# Fitting a minibinder to an exposed loop surface on PurS

How does a small helical protein hold a surface where greasy and polar side chains lie side by side? This site on PurS, a subunit of bacterial phosphoribosylformylglycinamidine synthase, is formed largely by loops that mix leucine and isoleucine with amides and charged groups. Covering hydrocarbon releases water favorably, but covering a polar group is costly unless it finds a new partner.

Target sequence: MRIKILIRLKNQILEPQGKVIEQSLKSLGFEDFSNIRQGKLIEIDLPDSLNEEERSKKIDAACKKLLVNEIIEEYEVLG

Starting 75-residue minibinder: GPLNPKVVAQLYPLFAAQYRKFGYSEEEIAEEHEIFIEFLVENIDLNDPQQVRDLLDAYGLDFDEMYDLIRKLRQ

The two are predicted to dock like this:
Amino acid sequence: MRIKILIRLKNQILEPQGKVIEQSLKSLGFEDFSNIRQGKLIEIDLPDSLNEEERSKKIDAACKKLLVNEIIEEYEVLG
Amino acid sequence: GPLNPKVVAQLYPLFAAQYRKFGYSEEEIAEEHEIFIEFLVENIDLNDPQQVRDLLDAYGLDFDEMYDLIRKLRQ
Repeated sequence: MRIKILIRLKNQILEPQGKVIEQSLKSLGFEDFSNIRQGKLIEIDLPDSLNEEERSKKIDAACKKLLVNEIIEEYEVLG
Repeated sequence: GPLNPKVVAQLYPLFAAQYRKFGYSEEEIAEEHEIFIEFLVENIDLNDPQQVRDLLDAYGLDFDEMYDLIRKLRQ
């Protein structure tokens, strides 16, 4: 089973790479775009033999222990 | 300890100089500086250089330039 994890900076933390993108898009004629933010996508294969509860626990533990700095970031498991 | 307003004022020009390069307006910079200071003092252990570095990296700010001042925010 393919698992997708979105990782973003917490909303209150300003993300300057998004501002750099906004300025570049303005120079290309895209002047209506605002609040551009980047995030990370991590994809992981887990055995199909794991049930939903087992998968959720393993993914959450991996996020909290390594994949996500929960002081400054948040995550969402897709699907 | 209470927030040291002199240290907040010393951090502002460093924050503002970098955020002007990113293309923020002066109004945005003033507002975002307050949010940055609030997040820093409420969520970060200021005596843990790695936590401060991680936040500064996320904000696109220079650790070597700002950390000594940040340590003094509550002195």

All structures and binding outcomes here are computed predictions, not measurements. Each candidate is made from, and compared with, the working design, meaning the best so far. Substitutions are always in the binder, and target residues are identified as such.

## 1. F22V + F39M + A58F

Phe22 in helix 1 rests on target Pro16, Phe39 in helix 2 covers target Gln12, Ile13 and Ile72, and Ala58 in helix 3 meets target Leu9. Say we engineer F22V + F39M + A58F into the binder. Gain, loss, or no real change in predicted binding?

Result: A large loss. No reliable bound arrangement emerges, so the starting design stays. Removing two rings while crowding an alanine's space may spoil the fit.

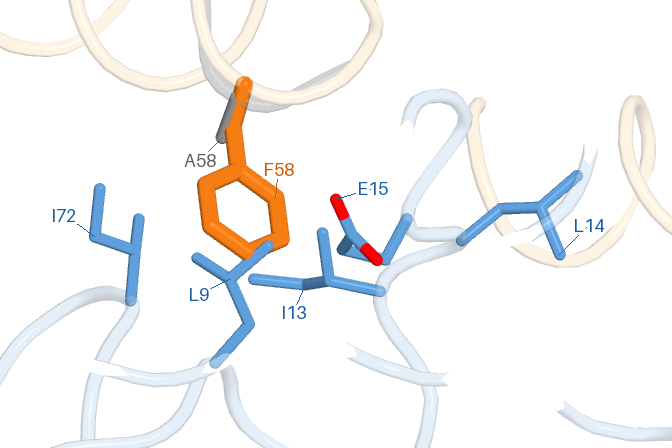
A58F overlaid on the earlier pose, with the old side chain gray, the new one orange, and target residues including Leu9 and Ile13 blue. Only one of the repeated predictions is pictured each time, with dashes for its possible hydrogen bonds; the text counts only contacts that most of the models share.

## 2. F39Y + A58E

Phe39 and Ala58 both face target hydrocarbon, including Ile13 and Leu9 respectively. Does F39Y + A58E make this a better binder in the prediction?

Result: No, a far worse one, with no dependable placement. Burying either a hydroxyl or a carboxylate here plausibly costs too much lost hydration.

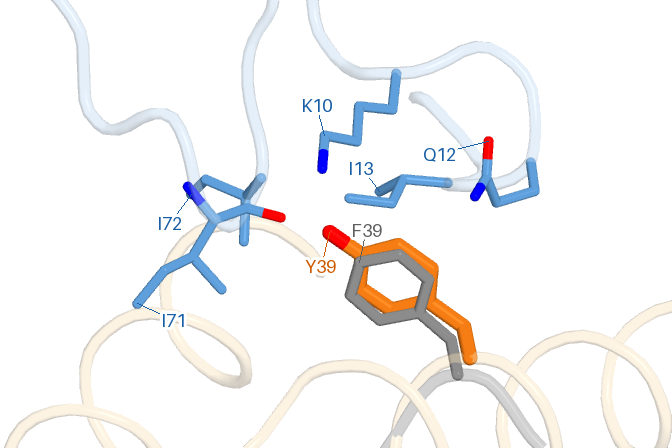
F39Y overlaid on the earlier pose, beside target Gln12, Ile13 and Ile72.

## 3. Q51V + L55Y + Y59L

Along helix 3, Gln51 touches target Ile71, Leu55 meets target Ile13 and Ile72, and Tyr59 spans target Ile13 and Leu14. Predicted gain, loss or no change from Q51V + L55Y + Y59L?

Result: Loss. Val51 and Tyr55 keep their predecessors' partners, but Leu59 reaches only target Leu14. Losing its contact with target Ile13 may contribute, although no substitution is tested alone.

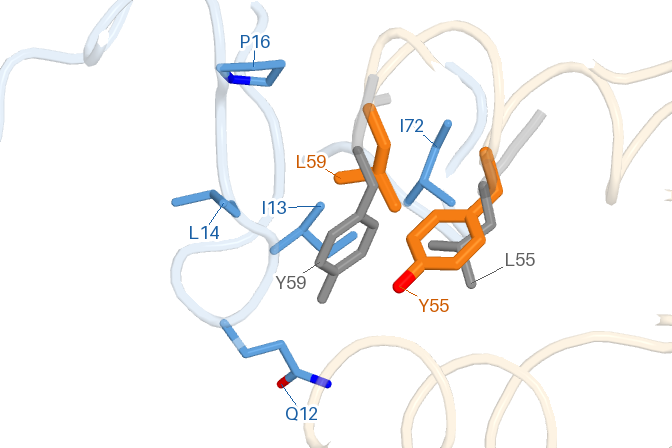
Y59L and L55Y near target Ile13, Leu14 and Ile72.

## 4. E28L + A58G + Y59F

Glu28 in helix 2 forms a salt bridge with target Lys19, while Ala58 and Tyr59 cover target Leu9, Ile13 and Leu14. Suppose E28L + A58G + Y59F is present. Is a poorer binder predicted?

Result: Yes, a much poorer one, whose position is uncertain. Leucine cannot pair with a charge, and glycine may loosen helix 3, so the value of Tyr59's hydroxyl remains unclear.

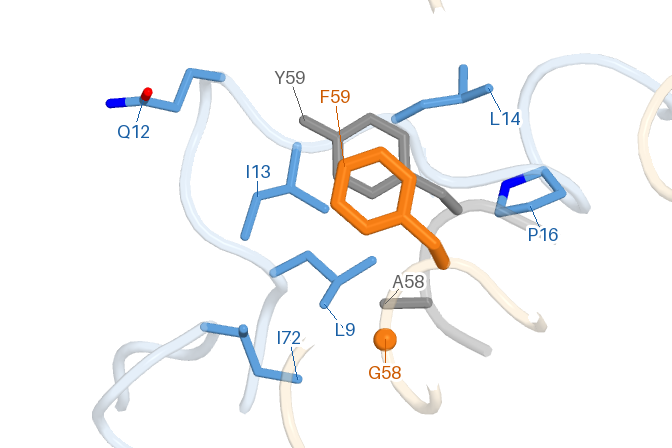
Y59F and A58G near target Leu9, Ile13 and Leu14.

## 5. Q51R + D54N

Gln51 lies against target Ile71, and Asp54, a helical turn away, hydrogen-bonds to target Asn69. Does Q51R + D54N weaken or strengthen modelled binding?

Result: It weakens it greatly, leaving no convincing complex. Asparagine can still form hydrogen bonds, so the trouble may be the more positive charge or arginine's fit beside an isoleucine.

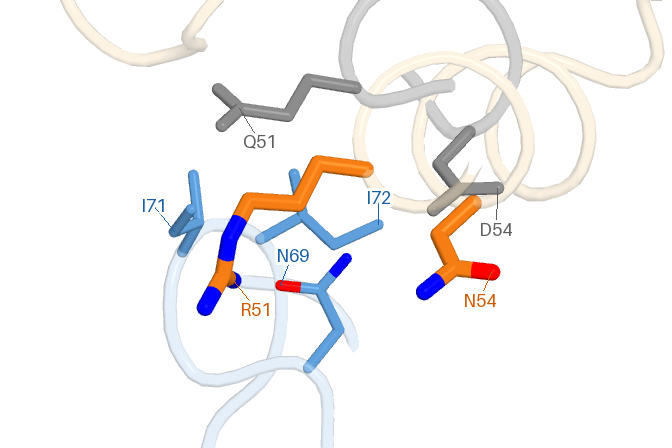
Q51R and D54N beside target Asn69, Ile71 and Ile72.

## 6. F39D + A58I

Phe39 sits over target Gln12, Ile13 and Ile72, and Ala58 against target Leu9. Say we introduce F39D + A58I. Is the forecast a gain, a loss, or no real change?

Result: A loss, and the binder shifts. Asp39 hydrogen-bonds to target Asn69 and contacts target Ile71, while Ile58 grazes target Pro16 and Ile72. Tyr24 gains a hydrogen bond to the backbone of target Glu15, and Glu28 and Ile35 meet target Leu14 and Ile13 respectively.

These additions apparently fail to repay the loss of the ring, Glu28's salt bridge, Gln51's packing and Asp54's hydrogen bond.

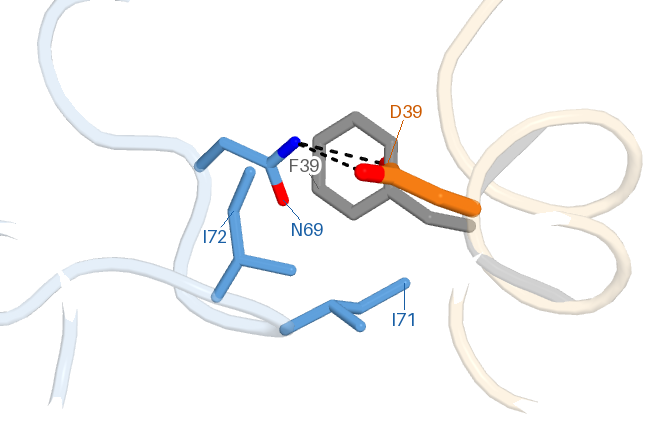
F39D near target Asn69, Ile71 and Ile72, with the old binder overlaid on the new pose.

## 7. G23R + L55A

Gly23, in a loop, skims target Lys19 and Gln23, while Leu55 nestles against target Ile13 and Ile72. Is G23R + L55A expected to make a better binder?

Result: No, a far worse one, with no clear docking position. Alanine probably leaves a hydrophobic gap, and arginine may strain the loop or repel target Lys19.

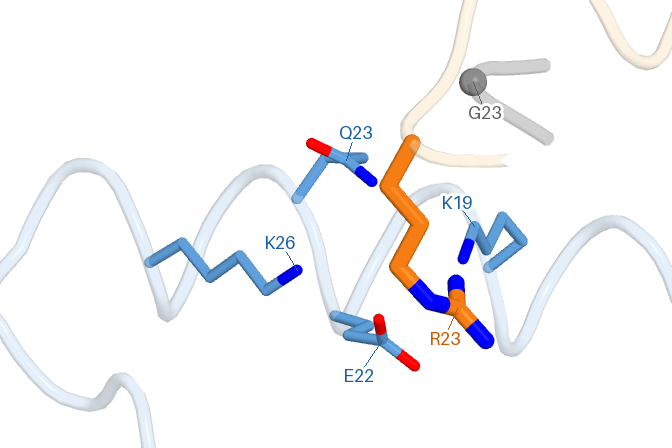
G23R overlaid on the earlier pose, near target Lys19, Glu22, Gln23 and Lys26.

## 8. E28L + I35E + D54Y

Glu28 pairs with target Lys19, Ile35 in helix 2 brushes target Gln12, and Asp54 bonds to target Asn69. Computed gain, loss or no change from E28L + I35E + D54Y?

Result: A large loss, without a trustworthy complex. Replacing both acids that have polar partners is a plausible cause, though the new charge at position 35 could also matter.

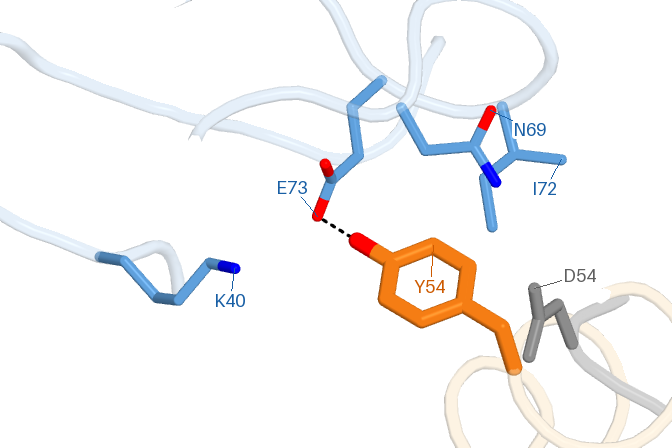
D54Y among target Lys40, Asn69, Ile72 and Glu73.

## 9. Y19E + E32D + Y59S

Tyr19, Glu32 and Tyr59, one from each helix, converge on target Leu14, with Tyr59 also reaching target Ile13. Suppose we make Y19E + E32D + Y59S. Does the predicted binding become poorer?

Result: Yes, much poorer, and the binder cannot be placed reliably. Smaller polar side chains probably make an inadequate cover for the target's leucine.

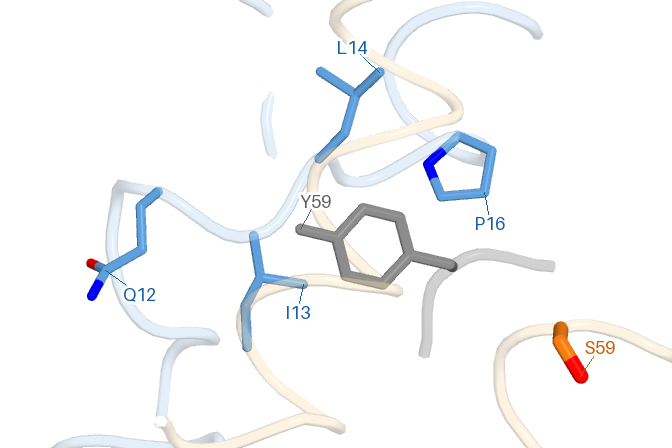
Y59S overlaid on the earlier pose, beside target Ile13 and Leu14.

## 10. Y19M + F22Y

In helix 1, Tyr19 leans on target Leu14 and Phe22 on target Pro16. Does Y19M + F22Y weaken or strengthen predicted binding?

Result: It strengthens it, and this candidate becomes the working design. Tyr22 keeps a ring against target Pro16, while Met19 only grazes target Leu14. The contacts do not explain the gain, though flexible methionine might let neighboring side chains settle better.

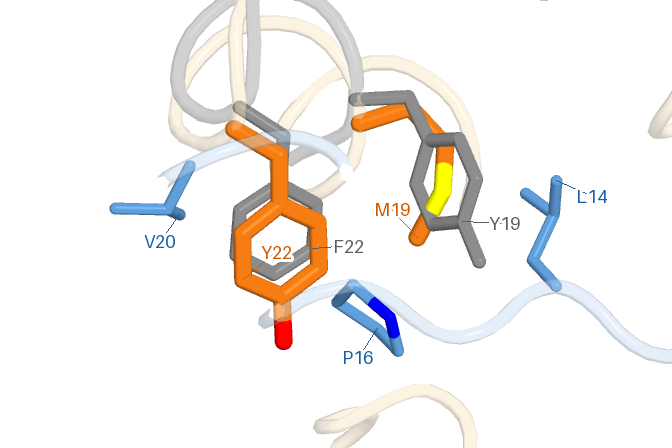
F22Y and Y19M near target Leu14, Pro16 and Val20.

## 11. Y24W + E28R + F39V

Loop residue Tyr24 lies against target Leu14 and Lys19, Glu28 pairs with that lysine, and Phe39 covers target Gln12, Ile13 and Ile72. Say we build in Y24W + E28R + F39V. Gain, loss, or no real change in modelled binding?

Result: A large loss, with the bound arrangement unresolved. Arginine likely turns attraction into repulsion, and valine offers less surface than phenylalanine.

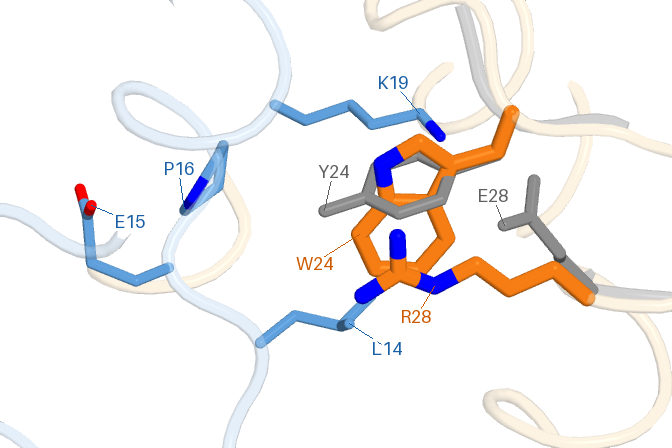
Y24W and E28R overlaid on the earlier pose, near target Leu14 and Lys19.

## 12. I44K + D54V + L55Q

Loop residue Ile44 lightly contacts target Ile71 and Ile72, Asp54 bonds to target Asn69, and Leu55 meets target Ile13 and Ile72. Does I44K + D54V + L55Q improve the binder in the prediction?

Result: No, it is far worse, and no credible placement appears. The chemistry seems mismatched, with polar groups offered to isoleucines and hydrocarbon to a hydrogen-bond partner.

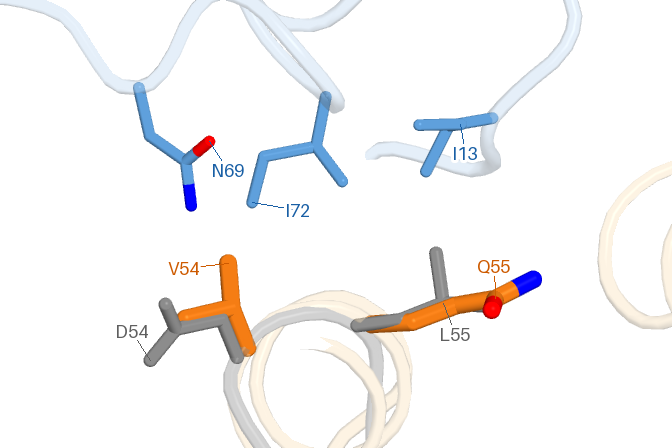
L55Q and D54V overlaid on the earlier pose, beside target Ile13, Asn69 and Ile72.

## 13. Y22L + Y24W

Tyr22 rests on target Pro16, and Tyr24 on target Leu14 and Lys19. Predicted gain, loss or no change from Y22L + Y24W?

Result: A large loss. Trp24 keeps the same partners, but Leu22 only skims target Pro16, Val20 and Gln23. Flat aromatic faces suit proline, so losing that pairing may matter, as may tryptophan's bulk.

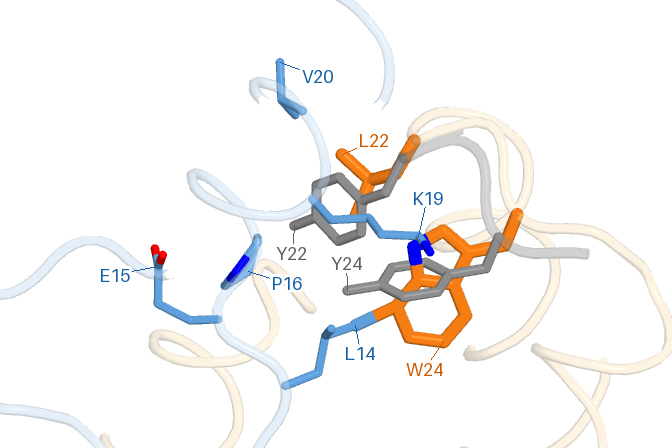
Y24W and Y22L near target Leu14, Pro16, Lys19 and Val20.

## 14. Y24W + E28D

Tyr24 and Glu28 both engage target Lys19, with Tyr24 also touching target Leu14. Suppose Y24W + E28D is present. Should we expect a poorer binder?

Result: Yes, a much poorer one is predicted. Trp24 retains its partners, but Asp28 scarcely reaches the lysine, and Ile35 loses its packing against target Gln12. Aspartate may be too short for the salt bridge. However, every candidate carrying Trp24 fares badly, so it may share the blame.

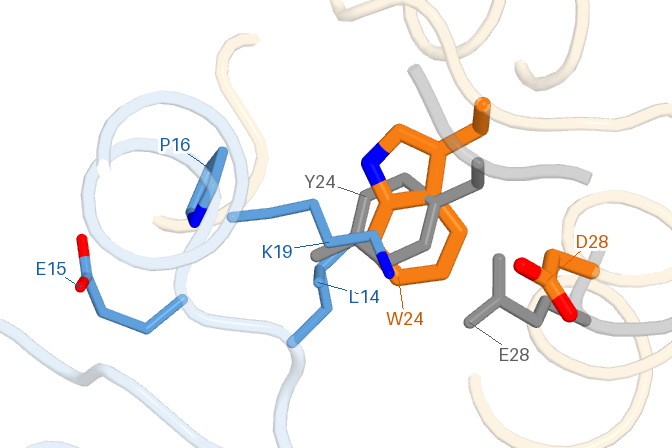
Y24W and E28D beside target Leu14 and Lys19.

## 15. F15Y + Y22F + H33F

Phe15 in helix 1 and His33 in helix 2 make no consistent target contact, while Tyr22 covers target Pro16. Does F15Y + Y22F + H33F weaken or strengthen computed binding?

Result: It strengthens it, and all three substitutions join Met19 in the working design. Tyr15 brushes target Leu14, Phe22 stays on target Pro16, and Phe33 has no lasting target partner. The contacts reveal little, so the benefit may lie in the binder's own packing.

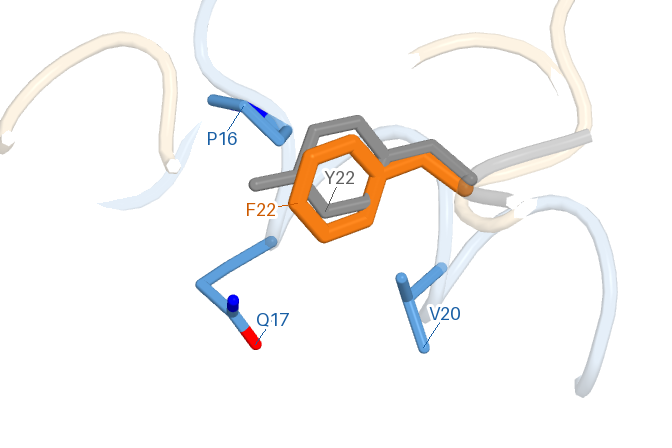
Y22F near target Pro16, Gln17 and Val20.

## 16. F22P + F39I

Phe22 faces target Pro16, and Phe39 spans target Gln12, Ile13 and Ile72. Say we engineer in F22P + F39I. Gain, loss, or no real change in predicted binding?

Result: A large loss, with no well-defined complex. Proline probably disturbs helix 1, and branched isoleucine may not fill the space of a flat ring.

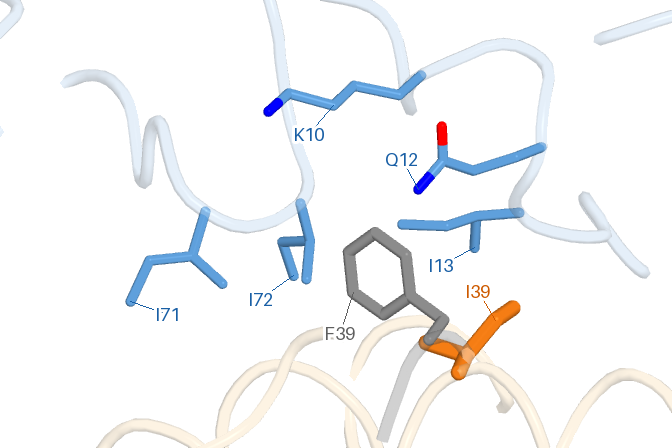
F39I beside target Gln12, Ile13 and Ile72.

## What this target asks of a binder

Candidate 15 is the best overall and is predicted to be far better than the start. It carries F15Y + Y19M + H33F, with position 22 back at phenylalanine.

Final sequence: GPLNPKVVAQLYPLYAAQMRKFGYSEEEIAEEFEIFIEFLVENIDLNDPQQVRDLLDAYGLDFDEMYDLIRKLRQ

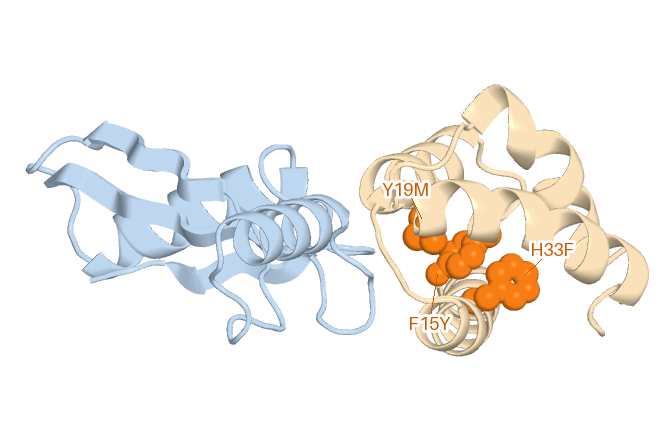
The final complex, with the target pale blue, the binder pale orange, and side chains that differ from the start as orange spheres.

The predictions favor keeping the target's hydrocarbon covered. That means an aromatic ring, phenylalanine or tyrosine, at binder position 22 for target Pro16, and Phe39 and Leu55 for target Ile13 and Ile72. Tyr24, Glu32 and Tyr59 surround target Leu14, and small Ala58 fits against target Leu9. Ile35 and Gln51 complete the packing at target Gln12 and Ile71 respectively.

They also favor two well-placed acids: Glu28, long enough to reach target Lys19, and Asp54 for target Asn69. The retained substitutions touch the target lightly at most, suggesting room for improvement around the main contacts.

Because substitutions always come in groups, lessons about single positions are inferences. With that caution, the predictions argue against giving up the ring at position 22, replacing Phe39 or Ala58, enlarging Tyr24, shrinking Leu55 or Tyr59, and shortening, neutralizing or reversing the paired acids.